# Nanobody variants against a hemerythrin-like protein

The target was a hemerythrin-like domain-containing protein from Rhodospirillales.

Target sequence: MPVLQWDDGLNVGVGFMDADHVVAAEQINGLADAADAAQRASLLAAFIDHCRHHFAREEGLMEKTGFFALGCHRGEHQRVLSELADVQAKLAAGESVDSYFRDDLPNWLMIHRNTMDAITAEFARSAGYTE

Starting nanobody, numbered sequentially along the chain: QLQLVETGGGLVKPGGSLRLSCVVSGFIFNVYFMAWVRQAPGKELEWVSSIIQPYGGEYYEDSVKGRFTISTDNAKNTLYLQMSSLKPEDTAVYYCARFGEVGENRYRLHWGQGTQVTVSS

The two are predicted to dock like this:
């Protein structure tokens, strides 16, 4: 069973954010179900790359719309990228990381969407953003 | 009715300290984000500090880092801002903001009415 089941009820209402979240959810499911450490390492590198691109786009939206809590949202992006790098090192060292990918990371995505992404999207719409 | 009420503002000399409180009352759902935001006369809103729950991250605008501390007391449904080393440029109305559930998996940003902080000789 996938650790994340994405549906339209989880969309925040900004097209690129919603599309990127679907990809992120699929990647997290793949990380949770990885067959071995080599496959998980490859998937993790792809997920980190996706996160960097996605976060840059969200931060660009926040700058464009003047989102009052940009610093808070950017700070959380930096925190999770640092956490992923730490997990990547643990995986390379042969340490167990299964619970991170099955519990911590999926929970993070849902909480991040429910908090920072939802408020970012709501604020952008109130400022006239339509894309 | 959910209400946010800020207290603790006042007149203080440069270098002084104040503690702001924001009490949340009414029917309370899960709270994911709380923030302090300030507005000086004739200026735009400026984010000051935030807490994101449940993972507990605390974030500060650069000009207040090391001088201000955000915290919560969940038993009292209260958000705090401890301000020290206050400067004239900290003069503003300080608002509490809350983002959280309002039922039916719906989320809403609520604002308090604000409390005045004046830093002056």
């Amino acid at each position: 069973m996938p650790v994340l089941q994405w549906d339209d009820g989880l969309n925040v209402g900004v097209g690129f954010m919603d599309a990127d979240h679907v990809v992120a959810a699929e990647q997290i499911n793949g990380l949770a179900d990885a067959a071995d450490a080599a496959q998980r390492a490859s998937l993790l590198a792809a997920f980190i790359d996706h996160c960097r691109h996605h976060f840059a786009r969200e931060e660009g939206l926040m700058e464009k719309t003047g989102f009052f809590a940009l610093g808070c949202h950017r700070g959380e992006h930096q925190r999770v990228l640092s956490e992923l790098a730490d997990v990547q090192a643990k995986l390379a060292a042969g340490e167990s990381v299964d619970s991170y990918f099955r519990d911590d990371l999926p929970n993070w995505l849902m909480i991040h969407r429910n908090t920072m992404d939802a408020i970012t999207a709501e604020f952008a719409r109130s400022a006239g953003y339509t894309e | 009715q959910l209400q946010l009420v800020e207290t603790g503002g006042g007149l203080v000399k440069p270098g002084g300290s104040l503690r702001l409180s924001c009490v949340v009352s009414g029917f309370i759902f899960n709270v994911y984000f709380m923030a302090w935001v300030r507005q000086a006369p004739g200026k735009e809103l400026e984010w000051v500090s935030s807490i994101i729950q449940p993972y507990g991250g605390e974030y500060y605008e650069d000009s207040v880092k090391g001088r201000f501390t955000i915290s919560t007391d969940n038993a009292k449904n209260t958000l705090y801002l401890q301000m020290s080393s206050l400067k004239p440029e900290d003069t503003a109305v300080y608002y509490c903001a809350r983002f959280g559930e309002v039922g039916e998996n719906r989320y809403r940003l609520h604002w308090g009415q604000g409390t005045q902080v004046t830093v002056s000789s």

All structures and effects on binding described here are a prediction model's presumably reasonable guesses, and none was measured.

## Round 1: F99R

F99R, in the binder's CDR3 loop, was predicted to impair binding relative to the starting design. The phenylalanine had rested against target T115, A118 and I119, whereas the arginine variant could not be placed reliably. This largely nonpolar stretch of helix probably offered little compensation for burying a charge, and F99 stayed.

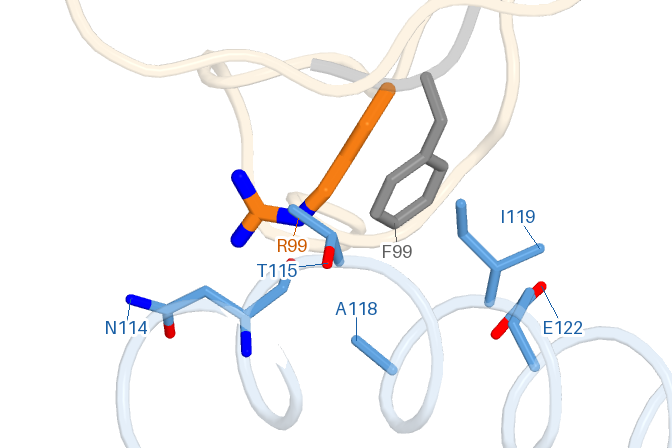
F99R, with the old side chain in gray, the new one in orange, and target N114, T115, A118, I119 and E122 in blue. These views use one predicted model apiece and draw its polar contacts as dashes; the text follows the consensus of the predictions, so the two can differ.

## Round 2: G57Y

G57Y, in CDR2, scored above the starting design and was carried forward. Glycine had made no lasting contact, but tyrosine reached target R79, and binder Y32 gained contact with target N114. An aromatic ring can lie against arginine's flat guanidinium group, which may explain the benefit.

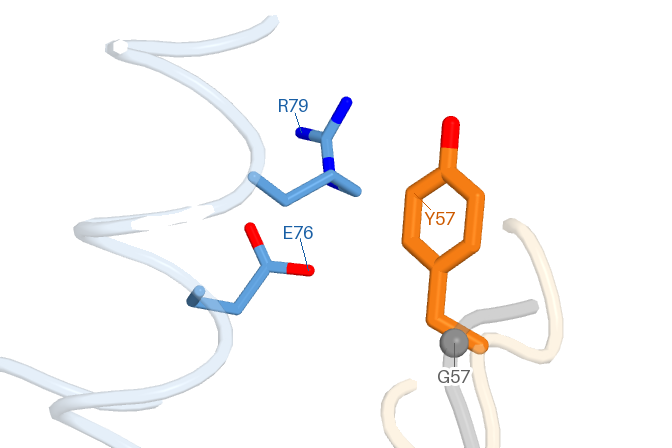
G57Y beside target E76 and R79.

## Round 3: S50R

The CDR2 change S50R was predicted to destabilize the complex severely and was dropped. The small serine had sat against target C72, and with arginine there was no dependable binding arrangement. Binder W47, I52 and Y59 also surrounded that cysteine, probably leaving too little room for a long, charged side chain.

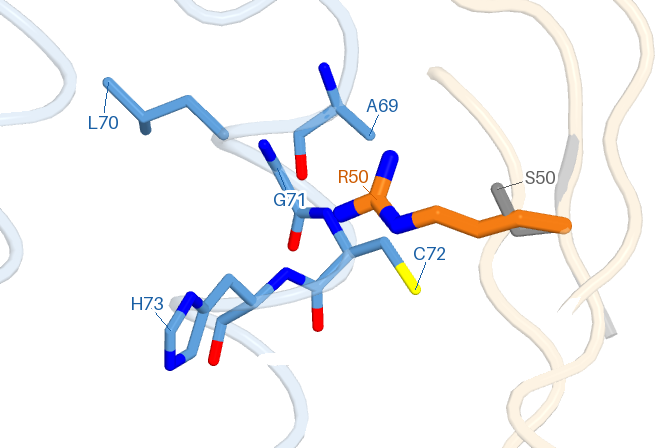
S50R laid onto the earlier design's pose, with target A69, L70, G71, C72 and H73.

## Round 4: F99D

With F99D, the nanobody scored far below the best design so far. The ring that had covered target A118 and I119 was gone, and the variant's placement became uncertain. Since both charges fared poorly here, losing hydrophobic surface seemed a likelier cause than the sign of the charge. Phenylalanine was retained.

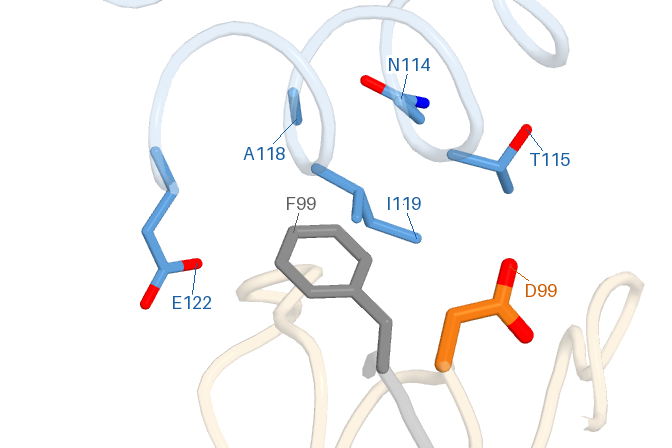
F99D near target T115, A118, I119 and E122.

## Round 5: F33M

F33M, in CDR1, underperformed in silico and was not kept. Phenylalanine had spanned target F68, A69, C72, M116 and I119, of which methionine reached only F68 and I119. Binder W47 gained contact with target F68, but binder Y57 and Y59 lost target R79 and G75, respectively. A flexible chain, although hydrophobic, apparently filled this site less well than a broad ring.

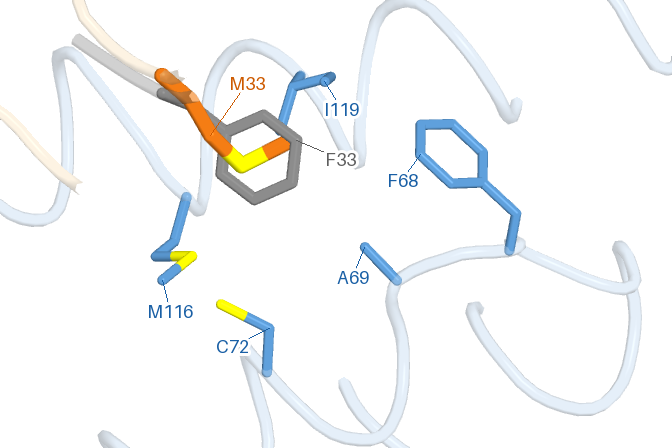
F33M among target F68, A69, C72, M116 and I119.

## Round 6: Y55L

Y55L, in CDR2, was predicted to improve binding greatly and joined G57Y in the best design so far. Tyrosine had leaned on target I111, while leucine engaged both I111 and W108. Its compact, branched side chain may have fitted this hydrophobic helix face more closely. Elsewhere, binder F33 picked up target T115 and binder Y107 settled against target N114, as binder Y32 let go of both.

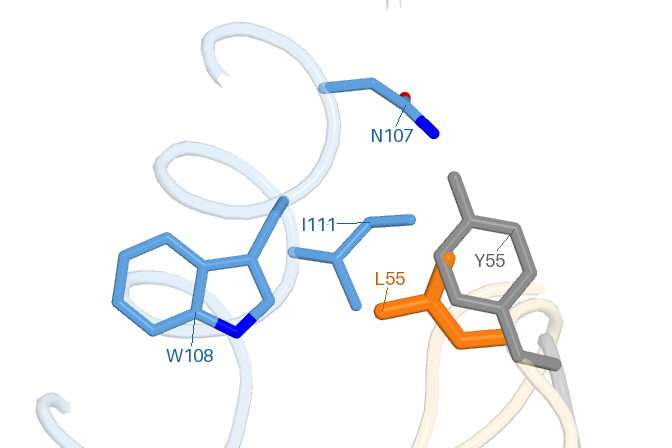
Y55L beside target N107, W108 and I111.

## Round 7: Y107T/R108Y/L109W

The CDR3 combination Y107T/R108Y/L109W scored far below the best design so far and was discarded. Threonine lost the tyrosine's hydrogen bond to target N114, and position 108 went from grazing target E122 to having no stable partner. Tryptophan kept the leucine's contacts with target F68 and I119 and added F67, but binder F33 lost target F68, A69 and C72. The bulkier residue may have displaced F33, although no change was tested alone.

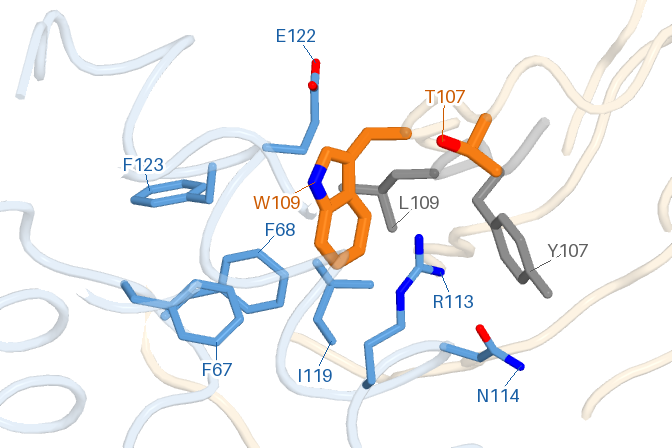
L109W and Y107T with target F67, F68, R113, N114 and I119.

## Round 8: E58I

E58I, in CDR2, was predicted to impair binding sharply, so glutamate stayed. Neither side chain held a persistent contact with the target, leaving no direct explanation. The effect may have been indirect: binder F33, L55 and Y107 lost packing against target T115, W108 and N114, respectively, while binder Y32 and F99 gained contacts.

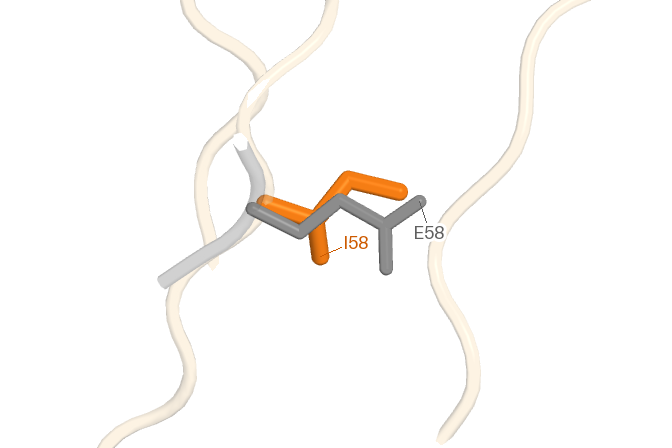
E58I, with no target residue close enough to be drawn.

## Round 9: Y32L/M34E/Y57S

Together, Y32L/M34E/Y57S underperformed in silico and were set aside. In CDR1, position 32 traded a faint touch on target T115 for contact with N114, and position 34 remained out of contact. Serine at 57 hydrogen-bonded to target E76 but gave up the tyrosine's packing and hydrogen bond with target R79. Binder L55 also lost target W108.

Residue 34 usually points into a nanobody's core, where glutamate would be costly. Either that or the lost contacts could have mattered, and this round could not separate them.

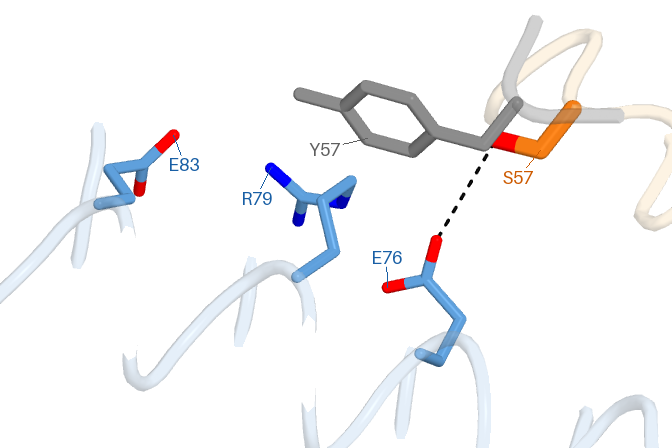
Y57S near target E76, R79 and E83.

## Round 10: R106D

R106D, a charge reversal in CDR3, was predicted to destabilize the complex and was not adopted. Neither residue engaged the target consistently. Binder L55 lost its contact with target W108, but the contacts did not explain how a change in another loop would cause this.

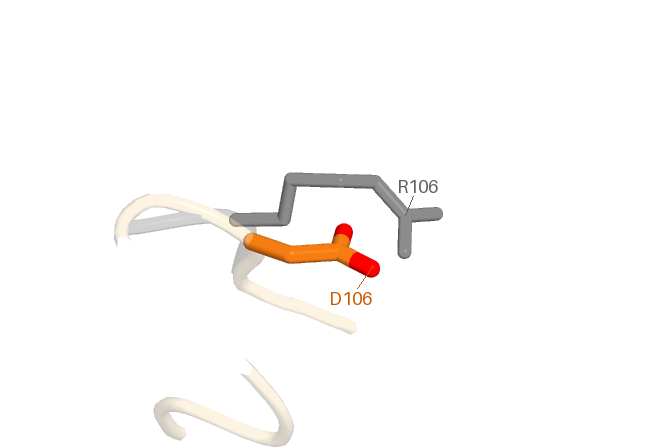
R106D, with no target residue near enough to appear.

## Round 11: L55D

L55D scored far below the best design so far, and leucine remained. Where leucine had nestled against target W108 and I111, aspartate only brushed I111. Other losses included the contact between binder L109 and target I119. A short carboxylate prefers water and was probably a poor match for this nonpolar patch.

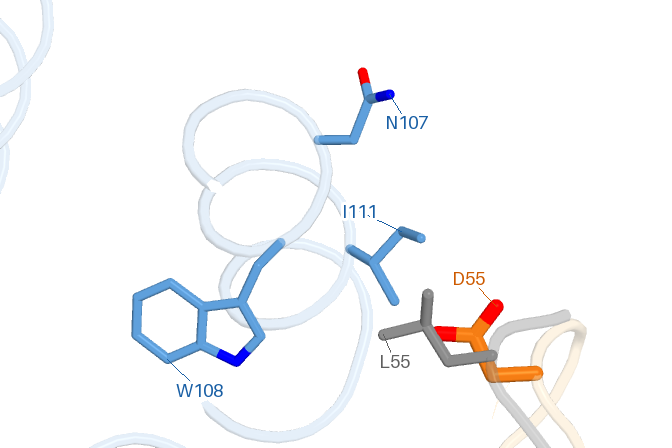
L55D beside target N107, W108 and I111.

## Round 12: F29S/V31E/G103E

F29S/V31E/G103E outperformed the best design so far in silico, and all three changes were carried forward. In CDR1, valine at 31 had only skimmed target I111, N114 and T115, whereas glutamate lay against I111 and hydrogen-bonded to N114. Position 29 in CDR1 and position 103 in CDR3 had no lasting target contact before or after, and binder F33 lost target T115.

Glutamate can pack with its methylene groups while its tip accepts a hydrogen bond. That made V31E a plausible contributor, but no variant isolated it.

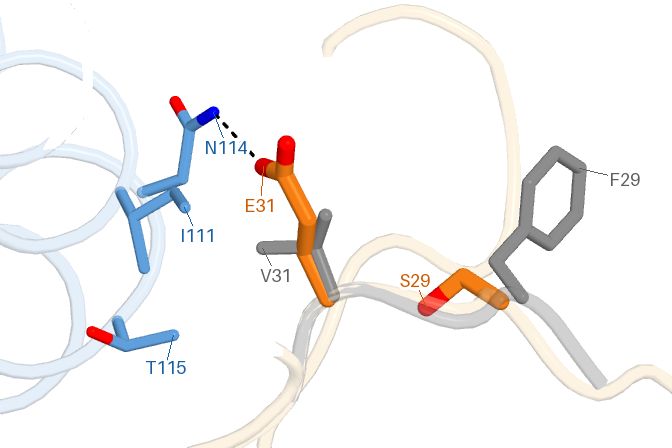
V31E and F29S with target I111, N114 and T115.

## Round 13: Y107F

Y107F left predicted binding about the same, and tyrosine was kept. Phenylalanine preserved this CDR3 position's packing against target N114 but lost the hydrogen bonds to target R113 and N114. Those bonds apparently added little, perhaps because water could satisfy the same groups.

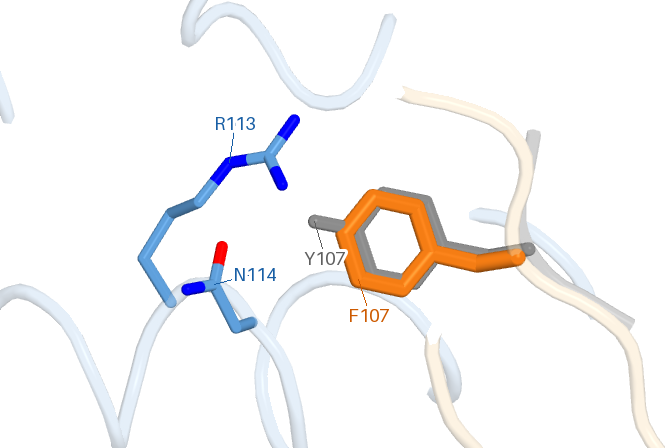
Y107F next to target R113 and N114.

## Round 14: Y32N

The CDR1 change Y32N scored about level with the best design so far, which stayed in place. Both tyrosine and asparagine made only glancing contact with target T115, suggesting that the ring contributed little in this design.

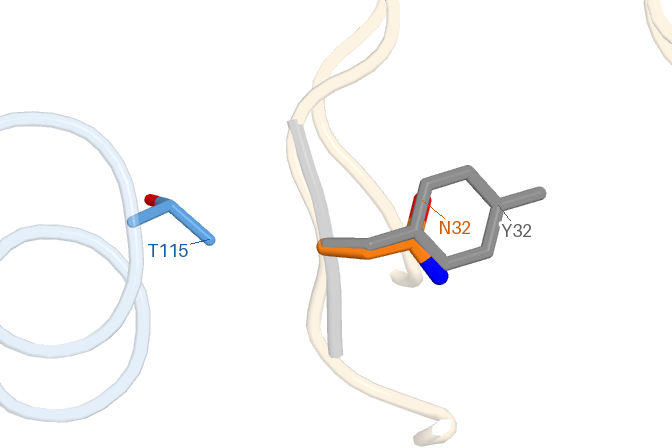
Y32N near target T115.

## Round 15: F33Y

F33Y was predicted to destabilize the complex strongly and was rejected. Tyrosine kept the contacts with target C72, M116 and I119 but lost F68 and A69. Binder I52 also came away from target C72 and E76, and binder E31 from target I111. The added hydroxyl probably lacked room or a polar partner. Alongside F33M, this suggested a site sensitive to both shape and polarity.

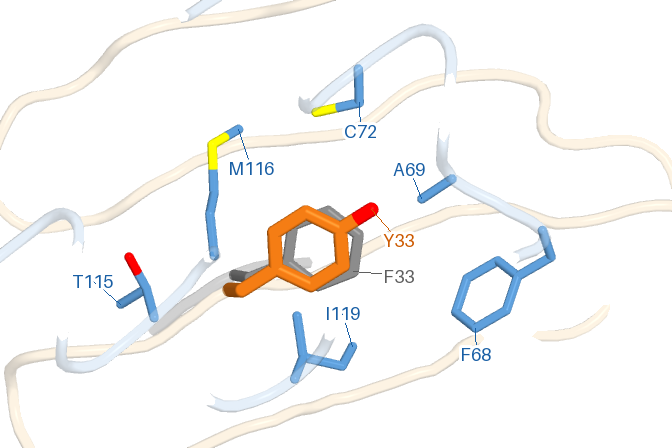
F33Y among target F68, A69, C72, M116 and I119.

## Round 16: L55Q

L55Q underperformed in silico, so leucine was retained. Glutamine still met target I111 but no longer W108, and binder E31 lost its contact with target I111. Tyrosine, aspartate and glutamine had all missed W108, supporting the inference that leucine's nonpolar, branched shape suited this patch.

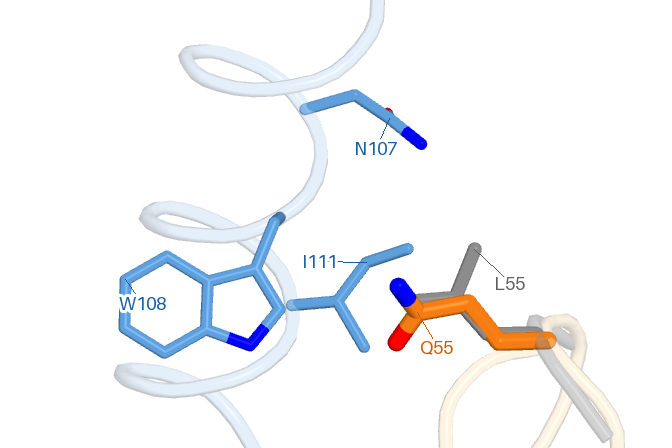
L55Q beside target N107, W108 and I111.

## The final design: F29S/V31E/Y55L/G57Y/G103E

The overall best design came from round 12. It scored far above the start, and its interface was predicted with confidence.

Final sequence: QLQLVETGGGLVKPGGSLRLSCVVSGFISNEYFMAWVRQAPGKELEWVSSIIQPLGYEYYEDSVKGRFTISTDNAKNTLYLQMSSLKPEDTAVYYCARFGEVEENRYRLHWGQGTQVTVSS

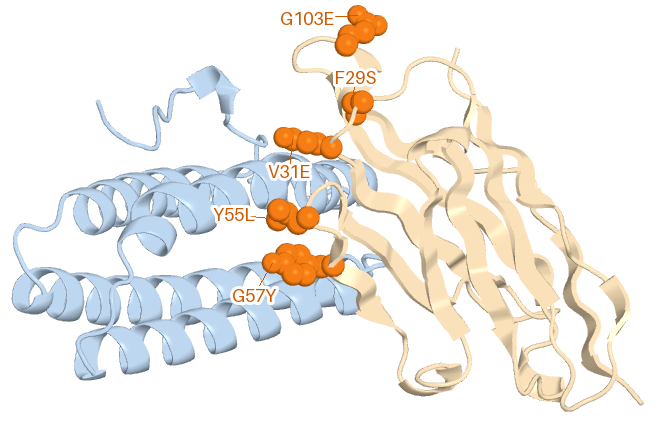
The whole final complex, with the target in pale blue, the binder in pale orange, and side chains that differ from the start as orange spheres.

## What this target wants from a binder

The predictions favored a hydrophobic center, with binder F33 spanning target F68, A69, C72, M116 and I119, and binder F99 covering target A118 and I119. Binder V37, L109 and W111 also met target F68, while binder W47, I52, Y59 and a small S50 surrounded target C72.

Around that center, they favored leucine at 55 against target W108 and I111, and tyrosine at 57 against target R79. Glutamate at 31, reaching target I111 and N114, belonged to a favorable combination. Position 107 accepted either tyrosine or phenylalanine, and position 32 tolerated asparagine.

The predictions argued against charge at 99, arginine at 50, polar residues at 55, and even methionine or tyrosine at 33. They also disfavored E58I and R106D, so a position without direct target contact should not be assumed free to change.